Interviewer: The target is 6-carboxy-5,6,7,8-tetrahydropterin synthase: MFRIWKEFHFSASHQLFGLPEDHPCARLHGHNYVVEVELASEELDSVGFVRDYRELGAFKSYIDDTLDHLHLNDILGDDGVTAERMAQHFHDWCKARWPEVVAVRVRETPKTCAEYRPMRCTHG

The starting minibinder is: GKPLKDQEFATDDEAYFKLLQLYRRRGMTAEELEEQVKDSPRLRRVFRKFIDRHLAHAERLAQ

Predicted complex (target, then binder):
């Protein structure tokens, strides 16, 4: 099994609802997000790649055009803005385009990480 | 408080998201935000980035 990954960076604000009013995340606030997209394959292409990293540029464009320096609740919905939900959203966006995608990790800080790694569900 | 001060913000992104908070949470107009930053060349540049980004975003949503 070969694995590769690429990091993507953006900055955005969000607000979490359903928290106590004195909780820091209950207020609108910003993060410097790091998103890591992991791809894996048993096989390599004729050049020896799992996937050419340049093809992931569509994800960078999505981030830059729709998320960077905006308020994430307006784009992803109030229920979609935890790091865990964002990891799932980014995974699903990437998986629909690149079948080798196996996981996405989202960091709101250098010390924390949320990973979405779905179990493979196959019919045999 | 009224005017924003340079020294409140270690980075331009901290200032940027403060402007976004004031705009979205406090309902401040662009003109009110501009008044809060008018005496700081740095914060005026951050304000311009904020307005340009929000205008570009609003235009895309309208299409």
């Amino acid at each position: 099994m070969f694995r590769i990954w690429k990091e993507f960076h953006f900055s955005a604000s969000h607000q979490l609802f359903g928290l106590p009013e004195d909780h820091p995340c209950a207020r609108l606030h910003g993060h410097n997000y790091v998103v890591e997209v992991e791809l894996a394959s048993e096989e390599l292409d004729s050049v020896g790649f799992v996937r050419d990293y340049r093809e992931l540029g569509a994800f960078k464009s999505y981030i830059d055009d729709t998320l960077d320096h905006l308020h994430l609740n307006d784009i992803l919905g109030d229920d979609g803005v935890t790091a865990e939900r964002m990891a799932q959203h980014f995974h699903d966006w990437c998986k629909a385009r690149w079948p080798e995608v196996v996981a996405v990790r989202v960091r709101e800080t250098p010390k924390t990480c949320a990973e979405y790694r779905p179990m493979r569900c196959t019919h045999g | 408080g009224k005017p924003l001060k340079d020294q409140e913000f270690a980075t331009d992104d901290e200032a940027y998201f403060k402007l976004l908070q004031l705009y979205r949470r406090r309902g401040m107009t662009a003109e009110e935000l501009e008044e809060q930053v008018k005496d700081s060349p740095r914060l005026r540049r951050v304000f311009r980035k904020f307005i340009d980004r929000h205008l570009a975003h609003a235009e895309r949503l309208a299409q």

All structures and binding effects here are computed predictions, and experiments could show something different.

In which direction does p.Leu20Tyr push binding?

Designer: Downward, by prediction. Leu20, on binder helix 1, rests against target Leu28 and His71. With tyrosine, the binder has no reliable placement, perhaps because a rigid ring fits poorly there. The starting design remains the reference.

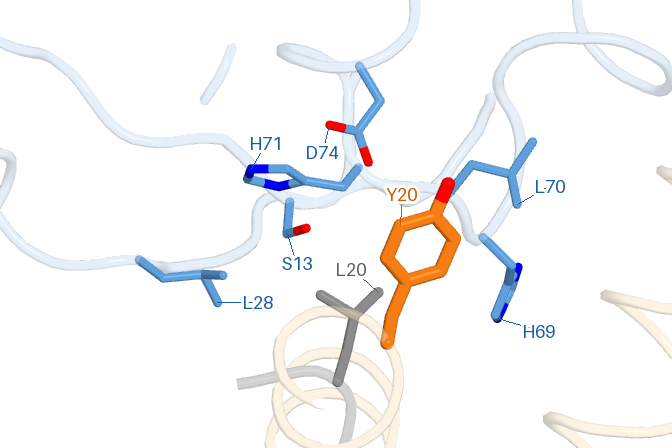
The p.Leu20Tyr edit, with the old side chain gray, the new one orange and target residues, including Leu28 and His71, blue. Dashes in these pictures mark polar contacts in a single prediction; some don't hold up in repeat predictions, and the text doesn't count them.

Interviewer: Summarise the binding consequence of p.Arg25His.

Designer: Predicted binding is essentially unaltered. Arg25, on binder helix 1, only grazes target Gln15. Histidine hydrogen-bonds to that residue and meets target Leu28, but the added contacts bring no clear benefit, so the edit is left out.

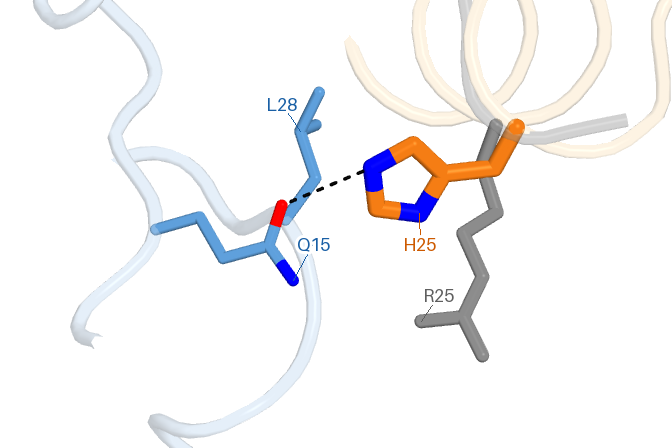
The p.Arg25His edit beside target Gln15 and Leu28.

Interviewer: How would you categorise p.Phe17Thr with p.Arg24Ser?

Designer: Strongly affinity-reducing, as modelled. On binder helix 1, Phe17 covers target Ser11, Ala12, Ser13, Gly30 and His69, while Arg24 hydrogen-bonds to target His71 and forms a salt bridge with Asp74. The variant has no dependable bound arrangement. Small polar residues probably cannot supply that surface or charge, though their separate effects are unknown.

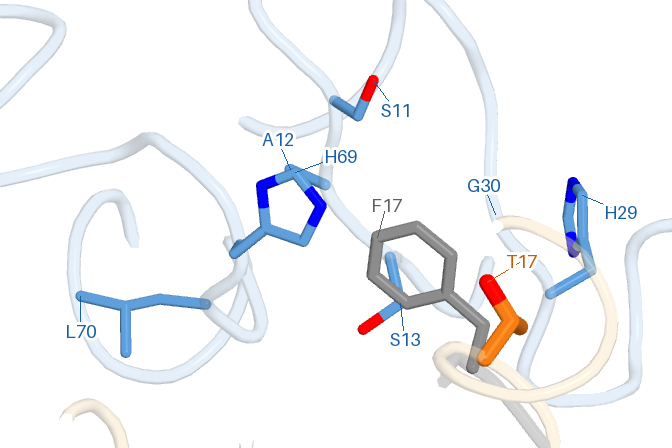
The p.Phe17Thr edit, overlaid on the reference pose, near target Ser11, Ala12, Ser13 and Gly30.

Interviewer: Which way does p.Arg25Glu move binding?

Designer: Upward, in the prediction. Glutamate forms a salt bridge with target Arg27, hydrogen-bonds to Gln15 and the Leu28 backbone, and lies against Arg27 and Leu28. Binder Gln21 also gains a bond to that backbone. An acid plausibly suits this positively charged loop better than arginine does. The variant becomes the reference.

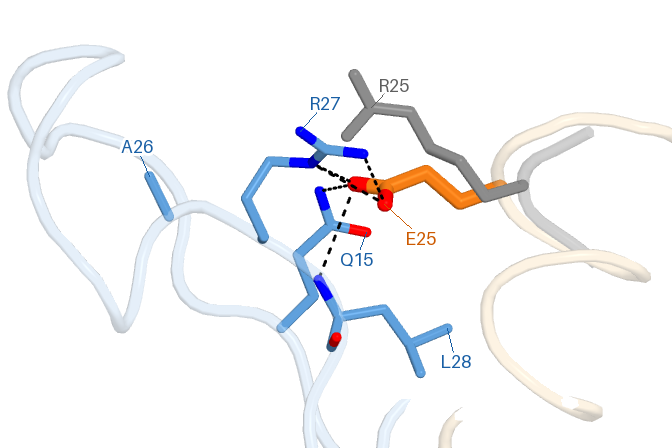
The p.Arg25Glu edit with target Gln15, Arg27 and Leu28.

Interviewer: What does p.Arg53Phe mean for binding?

Designer: Greatly reduced predicted binding. Arg53, on binder helix 3, hydrogen-bonds to the backbone of target Asp64, Asp65 and Asp68 and leans on His69 and Leu70. A phenylalanine side chain cannot donate those bonds, which may be why no convincing complex emerges. Arg53 stays.

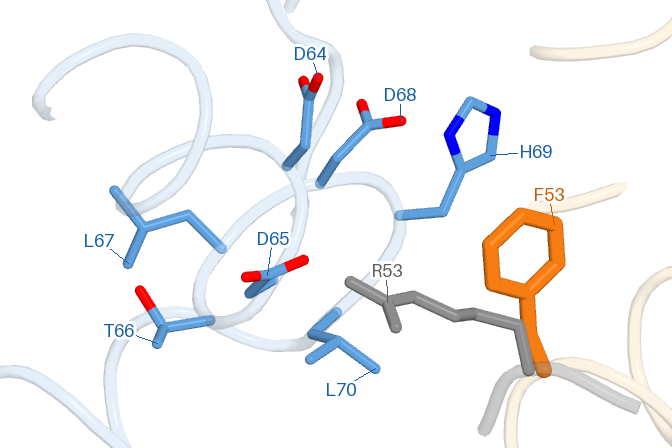
The p.Arg53Phe edit beside target residues Asp64 through Leu70.

Interviewer: Is p.Tyr16Asn with p.Glu25Trp affinity-enhancing, reducing or neutral?

Designer: Sharply reducing, by prediction. In the reference, Tyr16 on binder helix 1 sits against target His69 and bonds to its backbone, while binder Glu25 pairs with target Arg27. The edits remove both the tyrosine ring and the charge, and the binder's placement becomes uncertain. Either could be responsible, and neither is kept.

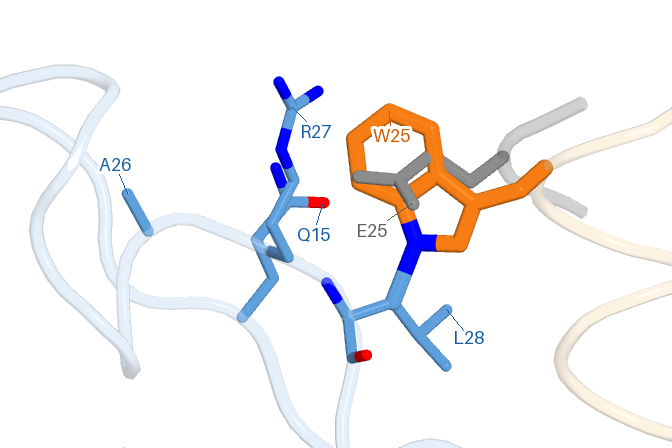
The p.Glu25Trp edit near target Gln15, Arg27 and Leu28.

Interviewer: Where do p.Gln21Glu and p.Arg53Lys together push binding?

Designer: Downward, as computed. Binder Glu21 loses glutamine's bond to the target Leu28 backbone, and binder Lys53 keeps the backbone bond to target Asp68 but not those to Asp64 and Asp65. Binder Leu20 also leaves target His71. Lysine probably cannot bridge as many acceptors as arginine, although both edits may contribute. The reference stands.

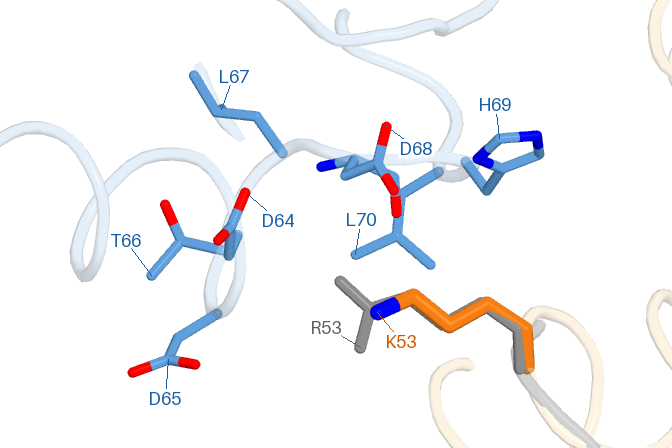
The p.Arg53Lys edit with target Asp64, Asp65 and Asp68.

Interviewer: Sum up the effect of p.Phe17Val.

Designer: Much weaker binding is predicted, and the binder finds no trustworthy position. This variant isolates binder Phe17. Valine is also hydrophobic, but seems too short to cover the target patch around Ser11, Ser13 and Gly30 as a flat ring does. Phe17 stays.

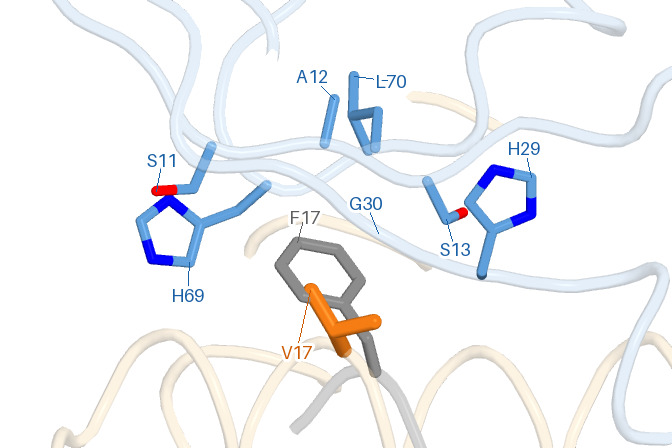
The p.Phe17Val edit facing target Ser11, Ala12, Ser13 and Gly30.

Interviewer: Which category fits p.Leu20Met?

Designer: Affinity-enhancing, in the model. Methionine retains leucine's contacts with target Leu28 and His71 and also reaches Leu70. Its longer, flexible chain may follow a surface that tyrosine's ring cannot. Met20 joins the reference.

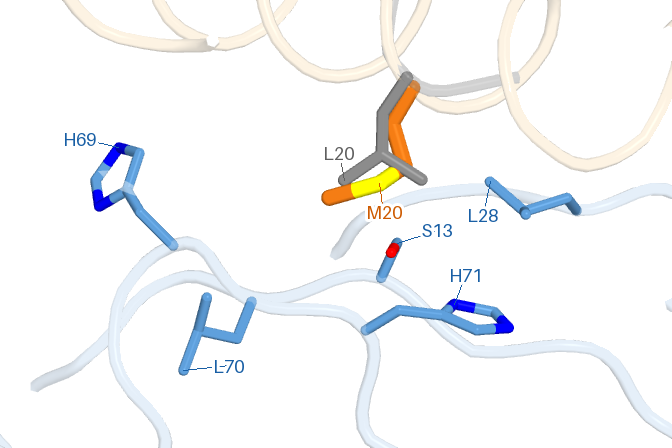
The p.Leu20Met edit among target Leu28, Leu70 and His71.

Interviewer: In which direction does p.Tyr16Thr with p.Phe17Leu take binding?

Designer: Steeply downward, by prediction, with no reliable docking. The binder gives up neighbouring rings, one against target His69 and the other across the target strands bearing Ser11 and Gly30. Lost aromatic surface is a likely cause, but I cannot apportion it. Both edits are dropped.

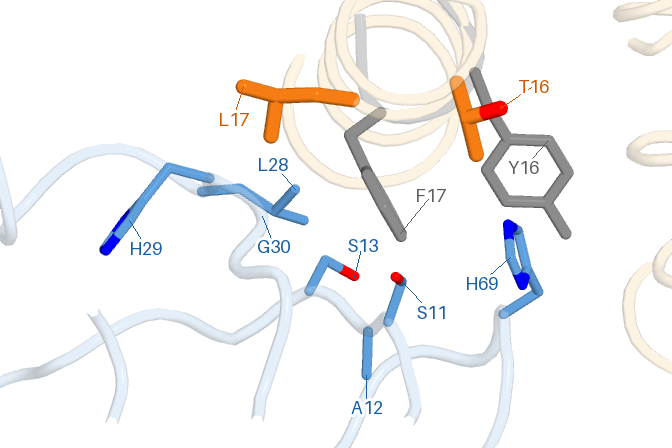
The p.Tyr16Thr and p.Phe17Leu edits, overlaid on the reference pose, near target Ser11, Gly30 and His69.

Interviewer: What is the binding consequence of p.Asp13Asn with p.His54Tyr?

Designer: Enhanced predicted binding. On binder helix 1, Asn13 preserves aspartate's hydrogen bonds to target Ser11 and His69 and adds one to Asn32, perhaps because an amide both donates and accepts. On binder helix 3, Tyr54 reaches target Leu70, where histidine has no lasting contact. Binder Arg26 now lies near the like-charged target Arg27. Either edit could supply the gain, and both enter the reference.

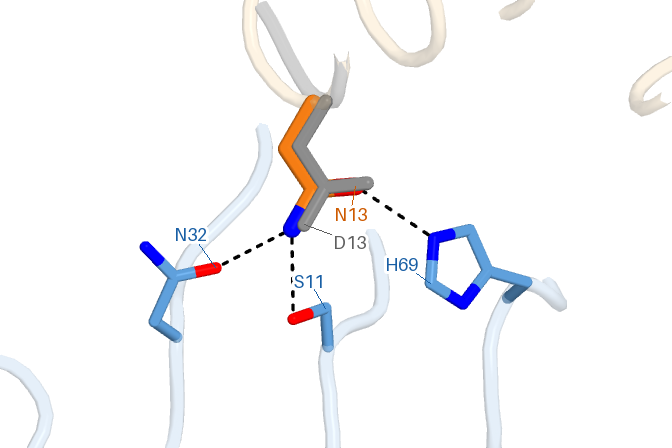
The p.Asp13Asn edit with target Ser11, Asn32 and His69.

Interviewer: Categorise p.Phe17Ile with p.Met20Phe.

Designer: Strongly affinity-reducing, as predicted, and no bound arrangement is credible. Binder position 17 loses its ring over the target strands, while position 20 gains one where methionine fits among target Leu28, Leu70 and His71. Both resemble earlier unfavorable single edits, so both may hurt. The reference holds.

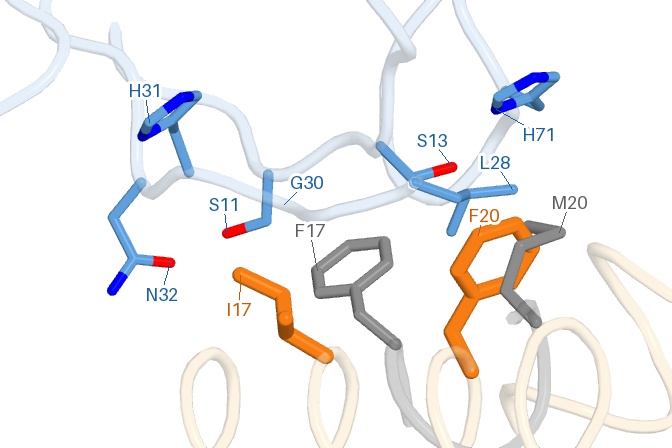
The p.Phe17Ile and p.Met20Phe edits near target Ser13, Leu28, Gly30 and His71.

Interviewer: Which way does p.Arg24Lys with p.Glu25Ser push binding?

Designer: Nowhere much; predicted binding stays put. Binder Lys24 maintains the salt bridge to target Asp74 and the packing with Leu28 and His71. Binder Ser25 loses the bridge to target Arg27 and merely brushes Gln15 and Leu28. In possible compensation, binder Tyr54 bonds to target Asp74, and binder Arg26 no longer crowds target Arg27. Neither edit carries forward.

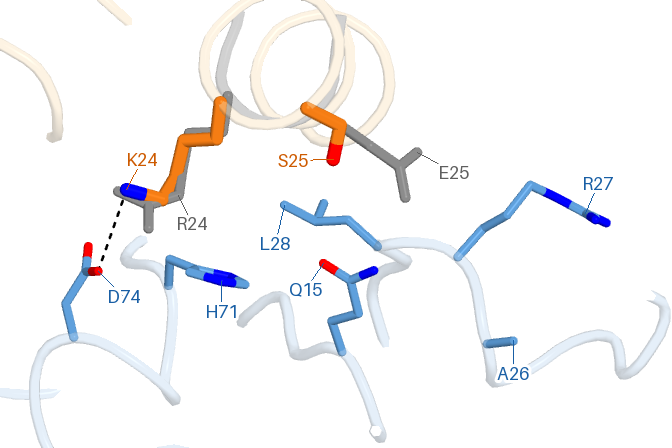
The p.Arg24Lys and p.Glu25Ser edits with target Arg27, Leu28, His71 and Asp74.

Interviewer: Summarise what p.Arg24Tyr does.

Designer: It reduces modelled binding. Tyrosine still touches target Leu28 and His71, but a hydrogen bond replaces the salt bridge to Asp74. Although binder Tyr54 also gains a bond to that aspartate, a positive charge appears to serve better here. Arg24 stays.

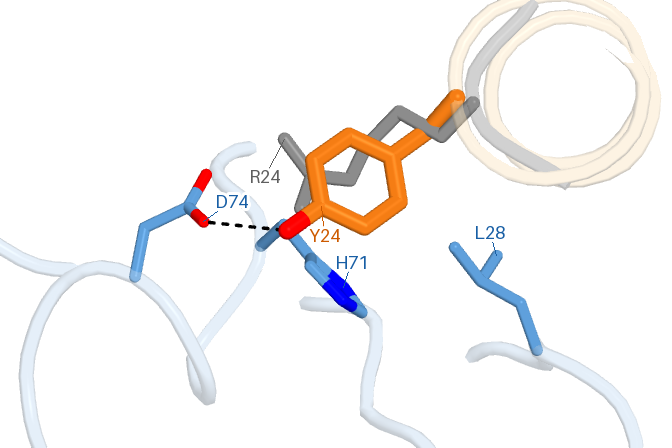
The p.Arg24Tyr edit beside target Leu28, His71 and Asp74.

Interviewer: How do you classify p.Gln21Arg?

Designer: About affinity-neutral, by prediction. Arginine keeps glutamine's packing and backbone bond with target Leu28, but trades a hydrogen bond to target Arg27 for packing against its like charge. Binder Glu25 loses its bond to target Gln15 and its packing with Arg27, and binder Phe17 leaves target His69. Gains and losses may cancel, and the reference is unchanged.

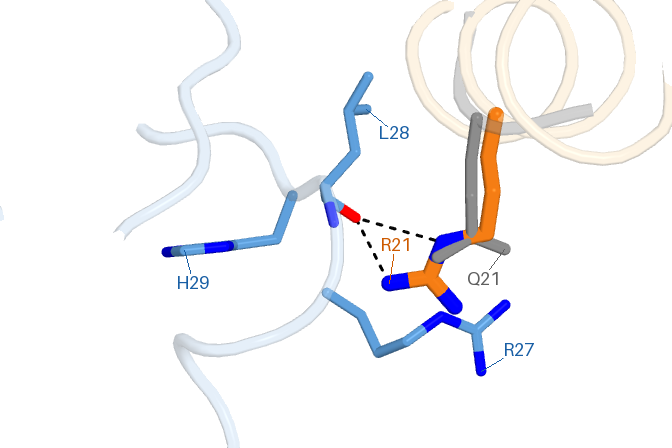
The p.Gln21Arg edit near target Arg27, Leu28 and His29.

Interviewer: Where does p.Phe17Ser with p.Glu25Arg send binding?

Designer: Far downward, as computed. Binder Ser17 only skims target Gly30, and binder Arg25 makes glancing contacts in place of glutamate's salt bridge and hydrogen bonds. Binder Asn13 also loses its bond to target Ser11, and binder Gln21 its packing with target Leu28. Helix 1 seems loosened in two places, and neither edit is retained.

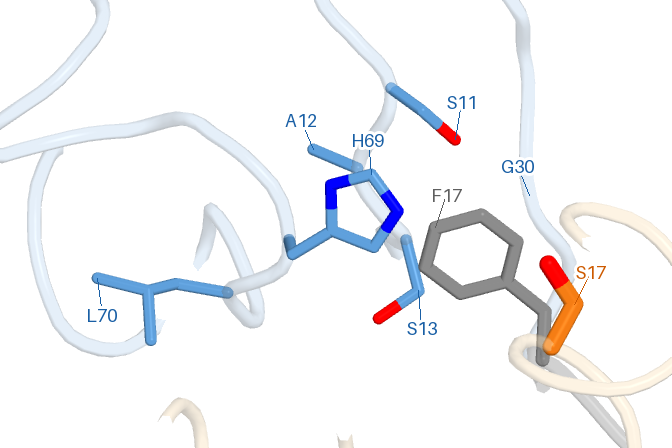
The p.Phe17Ser edit facing target Ser11, Ser13 and Gly30.

Interviewer: What is the consequence of p.Gln21Arg with p.Ile51Ala?

Designer: Enhanced binding is predicted, and both edits join the reference. Binder Arg21 lies against target Arg27 and Leu28, with the same contact changes it brings alone. Since that edit alone is neutral, the difference points to Ala51, at least alongside Arg21. Neither isoleucine nor alanine at this position on binder helix 3 steadily touches the target, so contacts do not explain the gain.

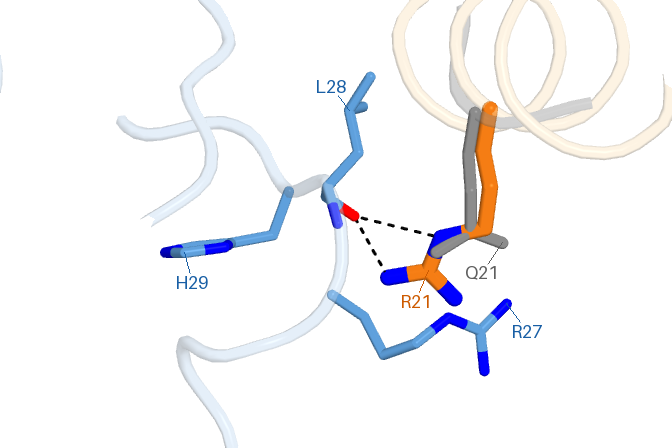
The p.Gln21Arg edit with target Arg27, Leu28 and His29.

Interviewer: Categorise p.Phe17Leu with p.Arg24Ser.

Designer: Heavily affinity-reducing, in the prediction, with no well-defined complex. The binder loses both its ring over target Ser11, Ala12, Ser13 and Gly30 and its charge opposite target Asp74. Each loss probably matters, and the reference stays.

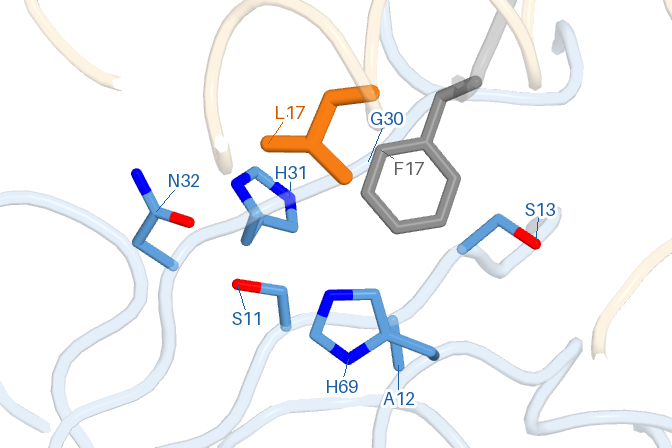
The p.Phe17Leu edit near target Ser11, Ala12, Ser13 and Gly30.

Interviewer: Which design ranks best overall?

Designer: The one carrying p.Asp13Asn, p.Leu20Met, p.Gln21Arg, p.Arg25Glu, p.Ile51Ala and p.His54Tyr. Its predicted binding is far better than the starting design's, and its interface is modelled with confidence. Its sequence is: GKPLKDQEFATDNEAYFKLMRLYRERGMTAEELEEQVKDSPRLRRVFRKFADRYLAHAERLAQ

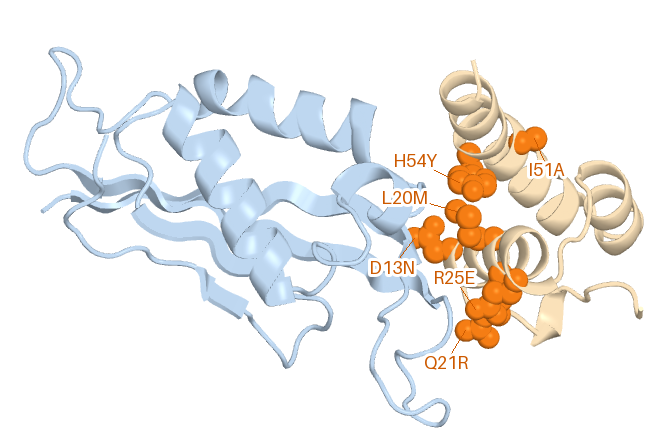
The whole final complex, with the target pale blue, the binder pale orange and side chains that differ from the start as orange spheres.

Interviewer: What does this target want from a binder?

Designer: The predictions favor two anchors: the flat ring of binder Phe17 over the target strands, and binder Arg53 donating hydrogen bonds to the backbone of target Asp64, Asp65 and Asp68.

Along binder helix 1, they favor flexible methionine at 20, among target Leu28, Leu70 and His71, and a positive charge at 24, opposite target Asp74. Glutamate at 25 suits target Arg27, though serine is tolerated alongside binder Lys24. Binder Asn13 and Tyr54 are supported as a pair, as is Ala51 with Arg21. Binder Tyr16 against target His69 looks worth keeping, although it is only ever replaced alongside another edit.

They argue against smaller side chains at binder position 17, aromatic rings at 20, uncharged residues at 24 and giving up arginine at 53.